Client: Which surface of the target, a PIN domain-containing protein from a Candidatus Woesearchaeota archaeon, does this nanobody cover?

The target sequence: MNYFFDTYALIELIEGNEQYKKYFSETVITLRDNLAEMYYFLLKTYGEKKALFYCEKFSRIVVDFPLSAISKAMLFRYANKKKKLSYIDSFGYTYALEHDLAFVTGDRAFKGMKNVEIVR

The starting nanobody: EVQLVESGGGLVQPGGSLRLSCAASGRTDSTYAMGWFRQAPGKGRELVASIILRSGRTYYPDSVEGRFTISRDNAKRMVYLQMNSLRAEDTAVYYCAARALGGRSVGLDYWGQGTQVTVSS

Co-folded model of the target and the binder:
Amino acid sequence: MNYFFDTYALIELIEGNEQYKKYFSETVITLRDNLAEMYYFLLKTYGEKKALFYCEKFSRIVVDFPLSAISKAMLFRYANKKKKLSYIDSFGYTYALEHDLAFVTGDRAFKGMKNVEIVR
Amino acid sequence: EVQLVESGGGLVQPGGSLRLSCAASGRTDSTYAMGWFRQAPGKGRELVASIILRSGRTYYPDSVEGRFTISRDNAKRMVYLQMNSLRAEDTAVYYCAARALGGRSVGLDYWGQGTQVTVSS
């Protein structure tokens, strides 16, 4: 099974949340922007050394978000504007949906959407 | 929409102790981590302690390790900084900060107004 981790999921994996153990043997990907958000969170919480370590570790699972995918992502965000989805989560979710990946997040705004696993 | 109020600062002699408190109110349900930063005159803000609210995992830079302890009381929505063996270089304004983790709010910072700690003979 192939999974897309948003920033929340990346942080929970780093923090050792037991509910994320099932993903340890699975293929996981993310976007560069999710890694940037992760880096900033880690920088403010643990300092630069830990932020750099995990940024380098997870750089291996970053995939490119193609320019051709922008319109679909932004139309999705517009259609769901009342949910106030982040710019980055709209990229991640529509990427996951396009590639038949499970979108792993802690954001309940995605409850009931296709291909979503909400894990908190 | 998280409000943070620090208290407990003051004047203390070298080698002394102070306990800072931070009360969080408002929409705290997405708050994932809290921490303490300090800023001496003419210097940038420096992280001195952080805690992950769910797990209780903590972090300290070398400059305060072994002397400062962060703790939390999730039921009271409080975070504390116990500062022992204080030195003149610990003199600063101390800020409580909260970090949300969740969809639209990932990486947001909320800050208190700060409390002065002065270590002087």
């Amino acid at each position: 099974m192939n999974y897309f981790f948003d920033t929340y999921a990346l942080i929970e994996l780093i923090e050792g949340n037991e509910q994320y153990k099932k993903y340890f043997s699975e293929t996981v990907i993310t976007l560069r922007d999710n890694l940037a958000e992760m880096y900033y969170f880690l920088l403010k919480t643990y300092g630069e050394k830990k932020a750099l370590f995990y940024c380098e570790k997870f750089s291996r699972i970053v995939v490119d978000f193609p320019l051709s995918a922008i319109s679909k992502a932004m139309l999705f965000r517009y259609a769901n504007k009342k949910k106030k989805l982040s710019y980055i989560d709209s990229f991640g979710y529509t990427y996951a949906l396009e590639h038949d990946l499970a979108f792993v997040t802690g954001d309940r705004a995605f409850k009931g959407m296709k291909n979503v696993e909400i894990v908190r | 929409e998280v409000q943070l109020v620090e208290s407990g600062g003051g004047l203390v002699q070298p080698g002394g102790s102070l306990r800072l408190s931070c009360a969080a109110s408002g929409r705290t349900d997405s708050t994932y981590a809290m921490g303490w930063f300090r800023q001496a005159p003419g210097k940038g803000r420096e992280l001195v302690a952080s805690i992950i609210l769910r797990s209780g995992r903590t972090y300290y830079p070398d400059s305060v390790e072994g002397r400062f302890t962060i703790s939390r009381d999730n039921a009271k929505r409080m975070v504390y900084l116990q500062m022992n063996s204080l030195r003149a270089e610990d003199t600063a304004v101390y800020y409580c900060a909260a970090r949300a983790l969740g969809g639209r709010s990932v990486g947001l910072d909320y800050w208190g107004q700060g409390t002065q700690v002065t270590v002087s003979s």

Consultant: A mostly helical face, where the target's Tyr8, Ile11, Phe41 and Tyr46 offer packing surfaces among charged Glu12, Glu15, Glu37 and Lys44. All three binder CDR loops touch it. Numbering is sequential along each chain, rather than by an antibody scheme. The structures and outcomes here are all predictions, with no affinity measurements behind them.

Client: Were the binder to carry I52Y and L108M, how would it fare?

Consultant: Likely far worse than the parent sequence, meaning the best design so far. Binder Ile52 in CDR2 rests against target Glu15 and Tyr46, while Leu108 in CDR3 only grazes target Lys44. Tyrosine may be too bulky, but the variant cannot be placed reliably, so neither substitution can be singled out.

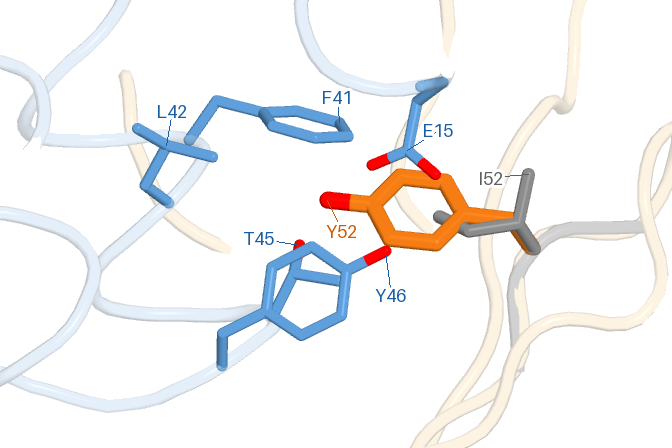
I52Y laid onto the earlier design's pose, with the old side chain gray, the new one orange and target residues, including Glu15 and Tyr46, blue. Dashes in these pictures mark polar contacts in a single prediction; some don't hold up in repeat predictions, and the text doesn't count them.

Client: Would you expect Y32F with R54P to destabilise the complex?

Consultant: Yes, likely severely. Binder Tyr32 in CDR1 lies against target Ile11, Glu15 and Phe41 and hydrogen-bonds to Glu12, which also forms a salt bridge with CDR2's Arg54. No dependable pose emerges, but neither new side chain could supply those polar bonds.

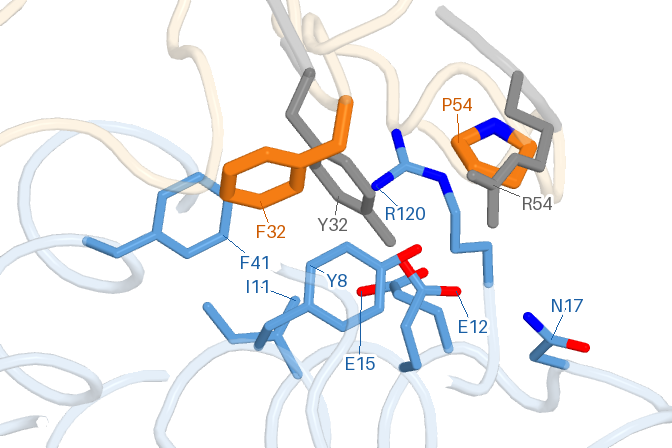
Y32F and R54P beside target Ile11, Glu12, Glu15 and Phe41.

Client: Is complex formation favoured or disfavoured by R54K with Y59F?

Consultant: Favoured, by prediction, so this becomes the parent sequence. In CDR2, Lys54 keeps the salt bridge to target Glu12, and Phe59 still leans on target Tyr46, without tyrosine's hydrogen bond to its backbone. That bond seems dispensable, though the contacts don't reveal which substitution helps.

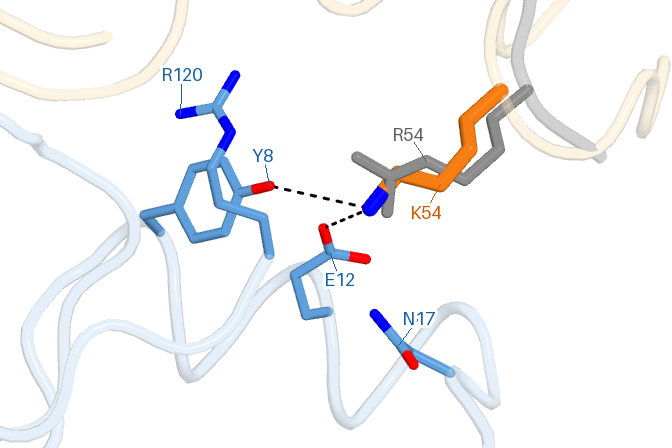
R54K near target Tyr8, Glu12 and Asn17.

Client: Is the T31I, R99F variant worth synthesizing for tighter binding?

Consultant: Yes, it is predicted to be far better, and both substitutions carry forward. Neither side chain at CDR1 position 31 touches the target consistently. In CDR3, Phe99 gives up arginine's hydrogen bond to the target Lys44 backbone, keeps the packing against Phe41 and Lys44, and adds Thr45. A ring plausibly suits that patch better than a positive charge beside lysine, although the substitution isn't tested alone.

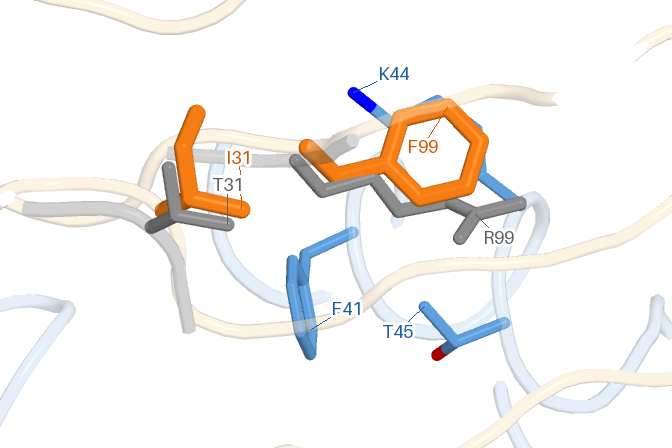
R99F and T31I, with target Phe41, Lys44 and Thr45.

Client: Does the binder bind better with Y32H and A33P?

Consultant: No, predicted binding is far worse, with no trustworthy pose. Both original CDR1 residues touch target Phe41. Histidine might lose tyrosine's reach, and proline might distort the backbone.

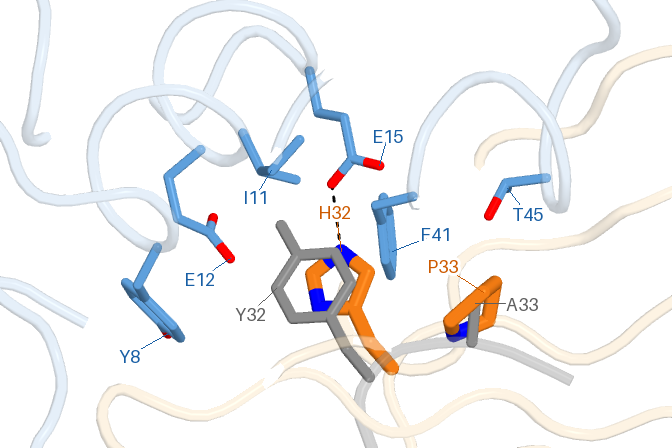
Y32H and A33P near target Glu12, Glu15 and Phe41.

Client: How would V106T fare against the parent sequence?

Consultant: Likely better, and it is kept. Valine and threonine at this CDR3 position both sit against target Glu37. Threonine has a similar shape but adds a hydroxyl, perhaps a better neighbour for a carboxylate, although no new hydrogen bond appears.

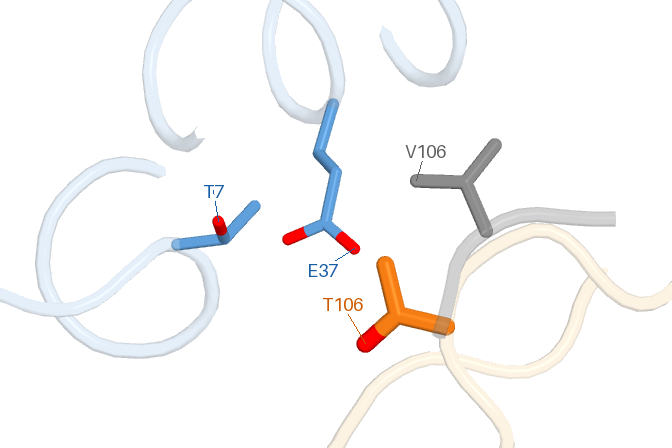
V106T beside target Thr7 and Glu37, with the old binder laid onto the new pose.

Client: Would G103W with D109T destabilise the complex?

Consultant: Yes, it likely would. In CDR3, Trp103, like glycine, only brushes the target, while Thr109 replaces aspartate's salt bridge to target Lys44 with a hydrogen bond. The variant seems to surrender a charge pair for bulk that finds little to touch.

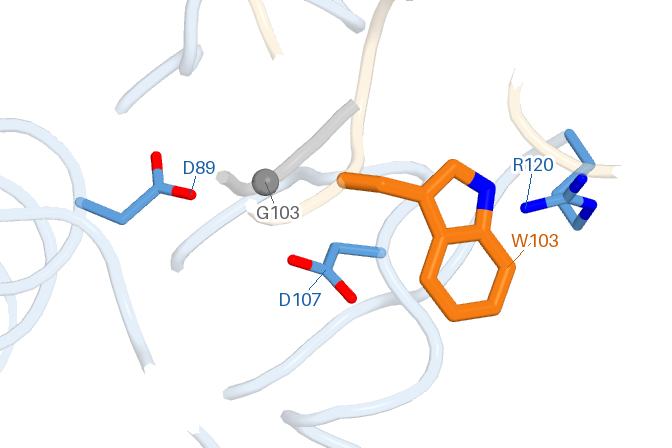
G103W near target Asp89, Asp107 and Arg120.

Client: Is complex formation favoured by A33L?

Consultant: It is strongly disfavoured in the prediction. Binder Ala33 fits against target Phe41, whereas leucine reaches Thr45 and Tyr46 instead. Binder Ser50 loses its hold on Thr45, and binder Ile52 its contact with Tyr46, suggesting that the larger side chain crowds out its neighbours.

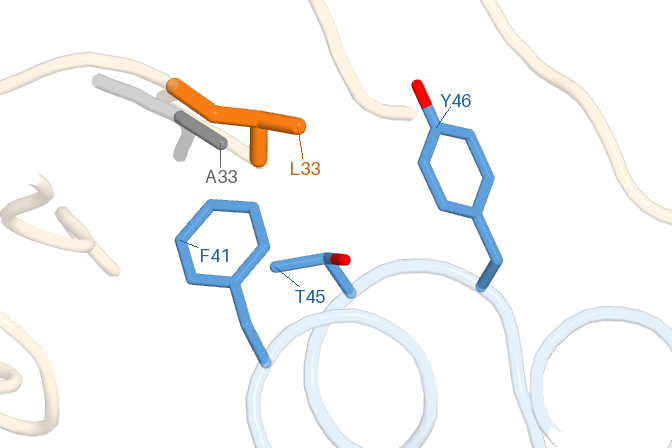
A33L among target Phe41, Thr45 and Tyr46.

Client: Is a variant with A33Y and G103Y worth making?

Consultant: No, it probably binds far worse. Binder Tyr33 keeps target Phe41 and adds hydrogen bonds to Glu15 and Tyr46, while binder Tyr103 engages target Asp107. Yet binder Tyr32 loses Glu15, and binder Ile52 and Arg57 lose Tyr46. New contacts may again be displacing more useful ones.

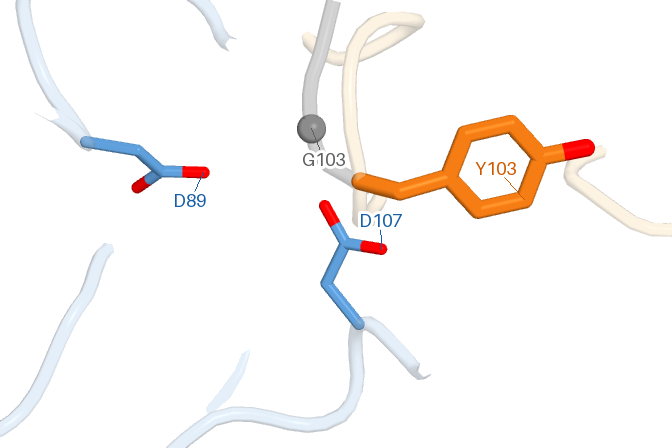
G103Y beside target Asp89 and Asp107.

Client: Does binding improve with F59Q and G103S?

Consultant: No, it is expected to be far worse. Binder Ser103 makes hydrogen bonds to target Asp89 and Asp107, which glycine hardly reaches. Binder Gln59 still meets target Tyr46, but framework Leu47 no longer does. Losing the aromatic ring there may outweigh polar bonds that must compete with water.

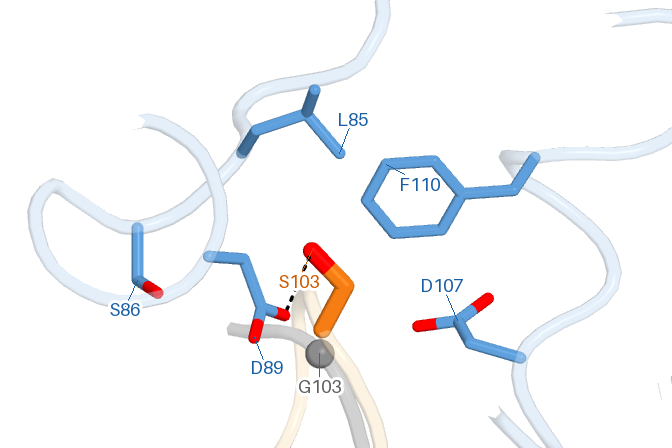
G103S near target Ser86, Asp89 and Asp107.

Client: Were the binder to carry S50T, how would it do?

Consultant: Likely on par with the parent sequence, which keeps serine. Either residue at this CDR2 position touches target Thr45 and hydrogen-bonds to its backbone, so the extra methyl group seems tolerated without benefit.

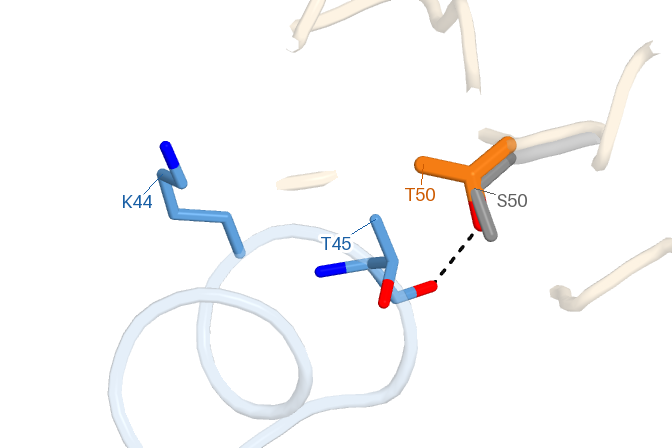
S50T beside target Lys44 and Thr45.

Client: Would you expect Y32V with S50N to destabilise the complex?

Consultant: Yes, probably by a lot. Binder Asn50 preserves serine's contacts with target Thr45. Binder Tyr32, however, spans target Tyr8, Ile11, Glu12, Glu15 and Phe41, and valine retains only Phe41, making that the likelier cause.

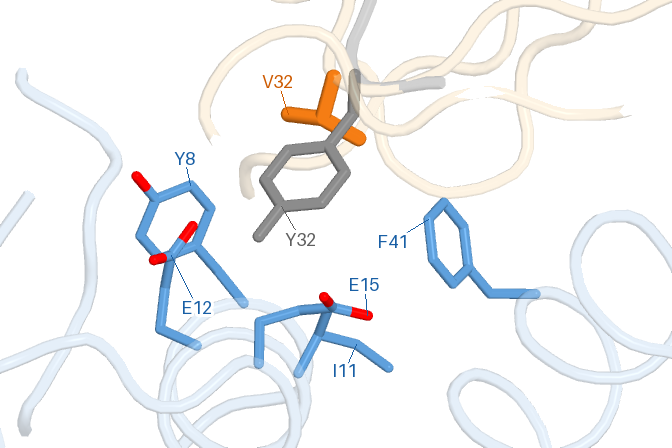
Y32V facing target Tyr8, Ile11, Glu12, Glu15 and Phe41.

Client: Do S50Q and F99L favour or disfavour complex formation?

Consultant: They are predicted to disfavour it heavily. The binder's new glutamine could be too long for serine's place at target Thr45, and leucine lacks the flat ring covering target Lys44 and Thr45. The pose is too uncertain to check either idea.

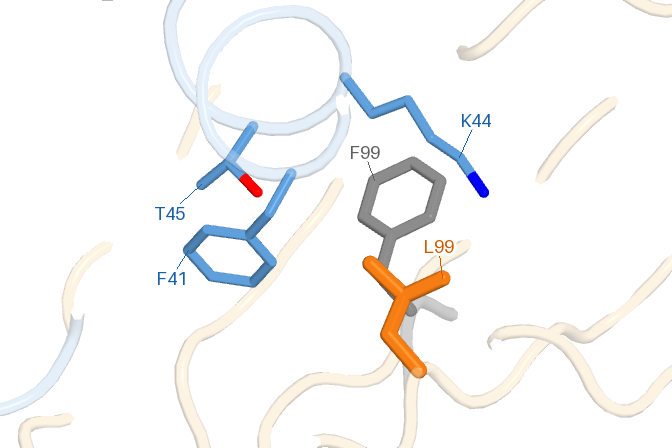
F99L near target Phe41, Lys44 and Thr45.

Client: Is K54S with F99I worth synthesizing?

Consultant: No, it probably binds much more weakly. Binder Ser54 loses the salt bridge to target Glu12, and binder Ile99 touches target Phe41 and Lys44 but leaves Thr45. Both losses could contribute.

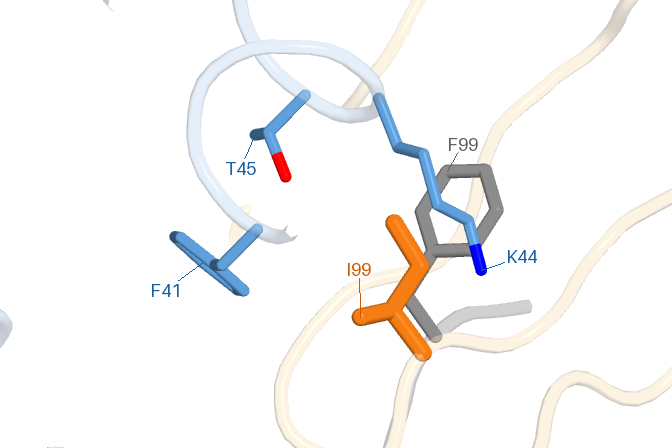
F99I with target Phe41, Lys44 and Thr45.

Client: Does the binder bind better with R57N and F99I?

Consultant: No, modelled binding is worse. Binder Ile99 again misses target Thr45. In CDR2, Asn57 hydrogen-bonds to target Glu15 but lacks arginine's salt bridge there and its packing against Tyr46. Since both variants share F99I, the milder drop hints that R57N costs less than K54S.

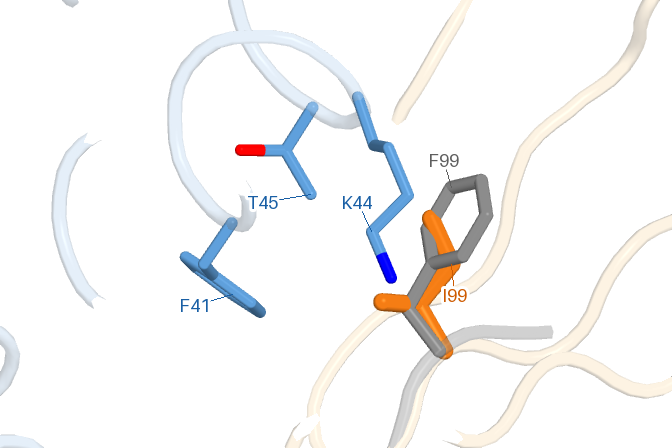
F99I alongside target Phe41, Lys44 and Thr45.

Client: How would G107V compare with the parent sequence?

Consultant: Likely worse. This CDR3 glycine skims target Tyr40 and Lys44, while valine presses against target Glu37 and Phe41. The added contacts don't explain the decline; perhaps the loop needs glycine's backbone freedom.

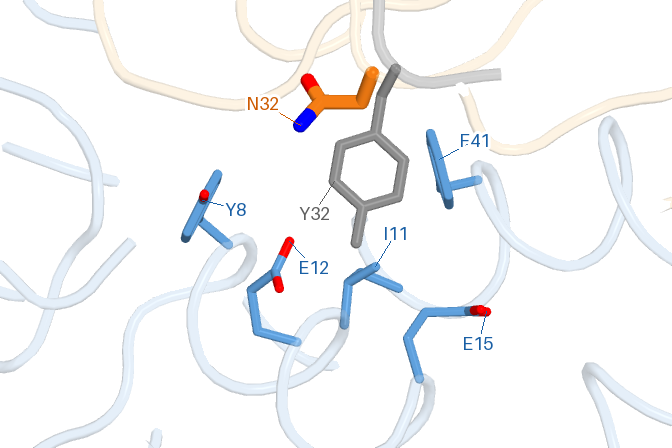
G107V's position is not drawn here.

Client: Would Y32N with T106A destabilise the complex?

Consultant: Yes, likely greatly. Of tyrosine's target partners, binder Asn32 keeps only Phe41, and binder Ala106 scarcely reaches target Glu37, where threonine rests. Hydrogen bonds gained elsewhere apparently cannot make up for shortening both side chains.

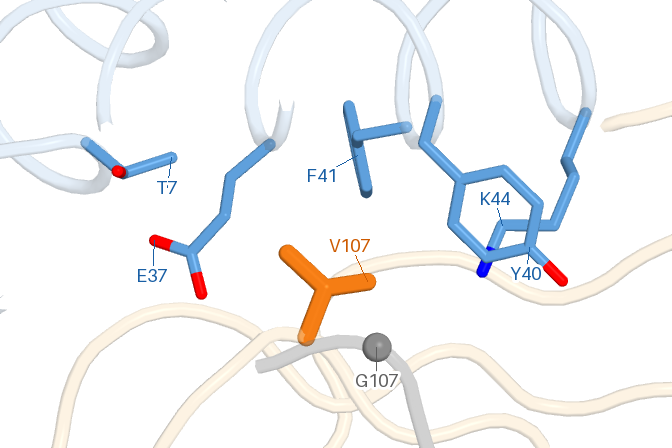
G107V near target Glu37, Tyr40, Phe41 and Lys44.

Client: Is complex formation favoured by Y32H with F59Y?

Consultant: Disfavoured, the predictions say. Binder His32 keeps target Phe41 and hydrogen-bonds to Glu15, but loses Tyr8, Ile11 and Glu12. Binder Tyr59 rests on target Tyr46 as phenylalanine does. Histidine's shorter reach is a plausible cause, though the two effects aren't separated.

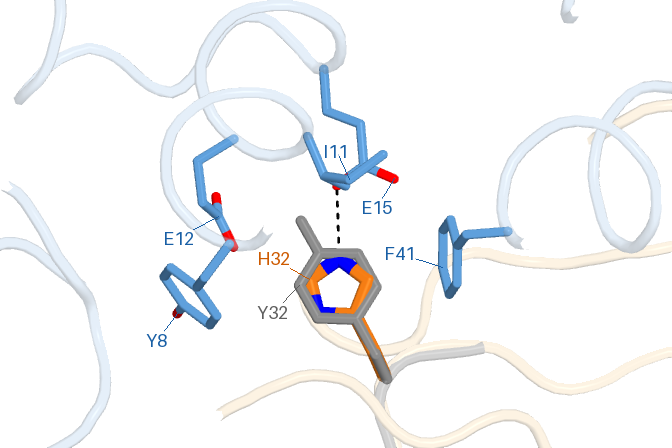
Y32H facing target Tyr8, Ile11, Glu12, Glu15 and Phe41.

Client: Which design comes out best overall?

Consultant: The one carrying T31I, R54K, Y59F, R99F and V106T. It is predicted to bind far better than the starting nanobody, with a confidently modelled interface.

Its sequence: EVQLVESGGGLVQPGGSLRLSCAASGRTDSIYAMGWFRQAPGKGRELVASIILKSGRTFYPDSVEGRFTISRDNAKRMVYLQMNSLRAEDTAVYYCAAFALGGRSTGLDYWGQGTQVTVSS

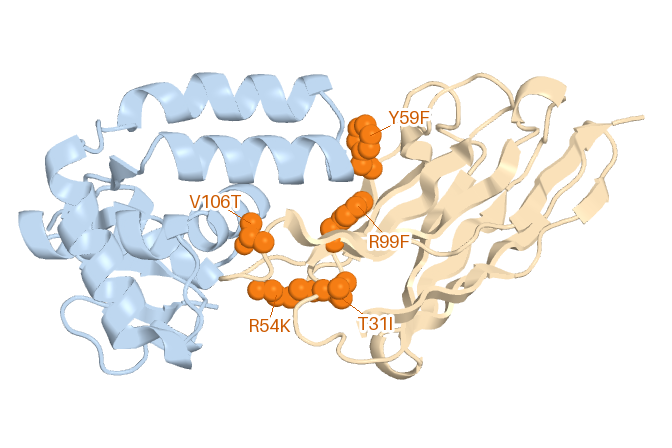
The whole final complex, with the target pale blue, the binder pale orange and side chains that differ from the start as orange spheres.

Client: What does this target want from a binder?

Consultant: The predictions favour aromatic packing across its helical face. Binder Tyr32 has the broadest reach, laying its ring among target Tyr8, Ile11 and Phe41 while hydrogen-bonding to Glu12. Every variant replacing it fares worse, although each carries a second substitution. Binder Leu101 shares that patch and Phe99 covers target Lys44 and Thr45, while binder Leu47, Ile52 and Phe59 gather around target Tyr46.

They also favour complementary charges: binder Lys54 against target Glu12, binder Arg57 against target Glu15, and binder Asp109 against target Lys44. Elsewhere, small binder residues do well, with alanine at 33, serine or threonine at 50, threonine at 106 and glycine at 107.

They argue against enlarging binder positions 33 or 107 and, less directly, against giving up the rings or salt bridges. No variant with a side chain added at 103 comes out ahead. Extra contacts alone are a poor guide here, especially when they displace existing ones.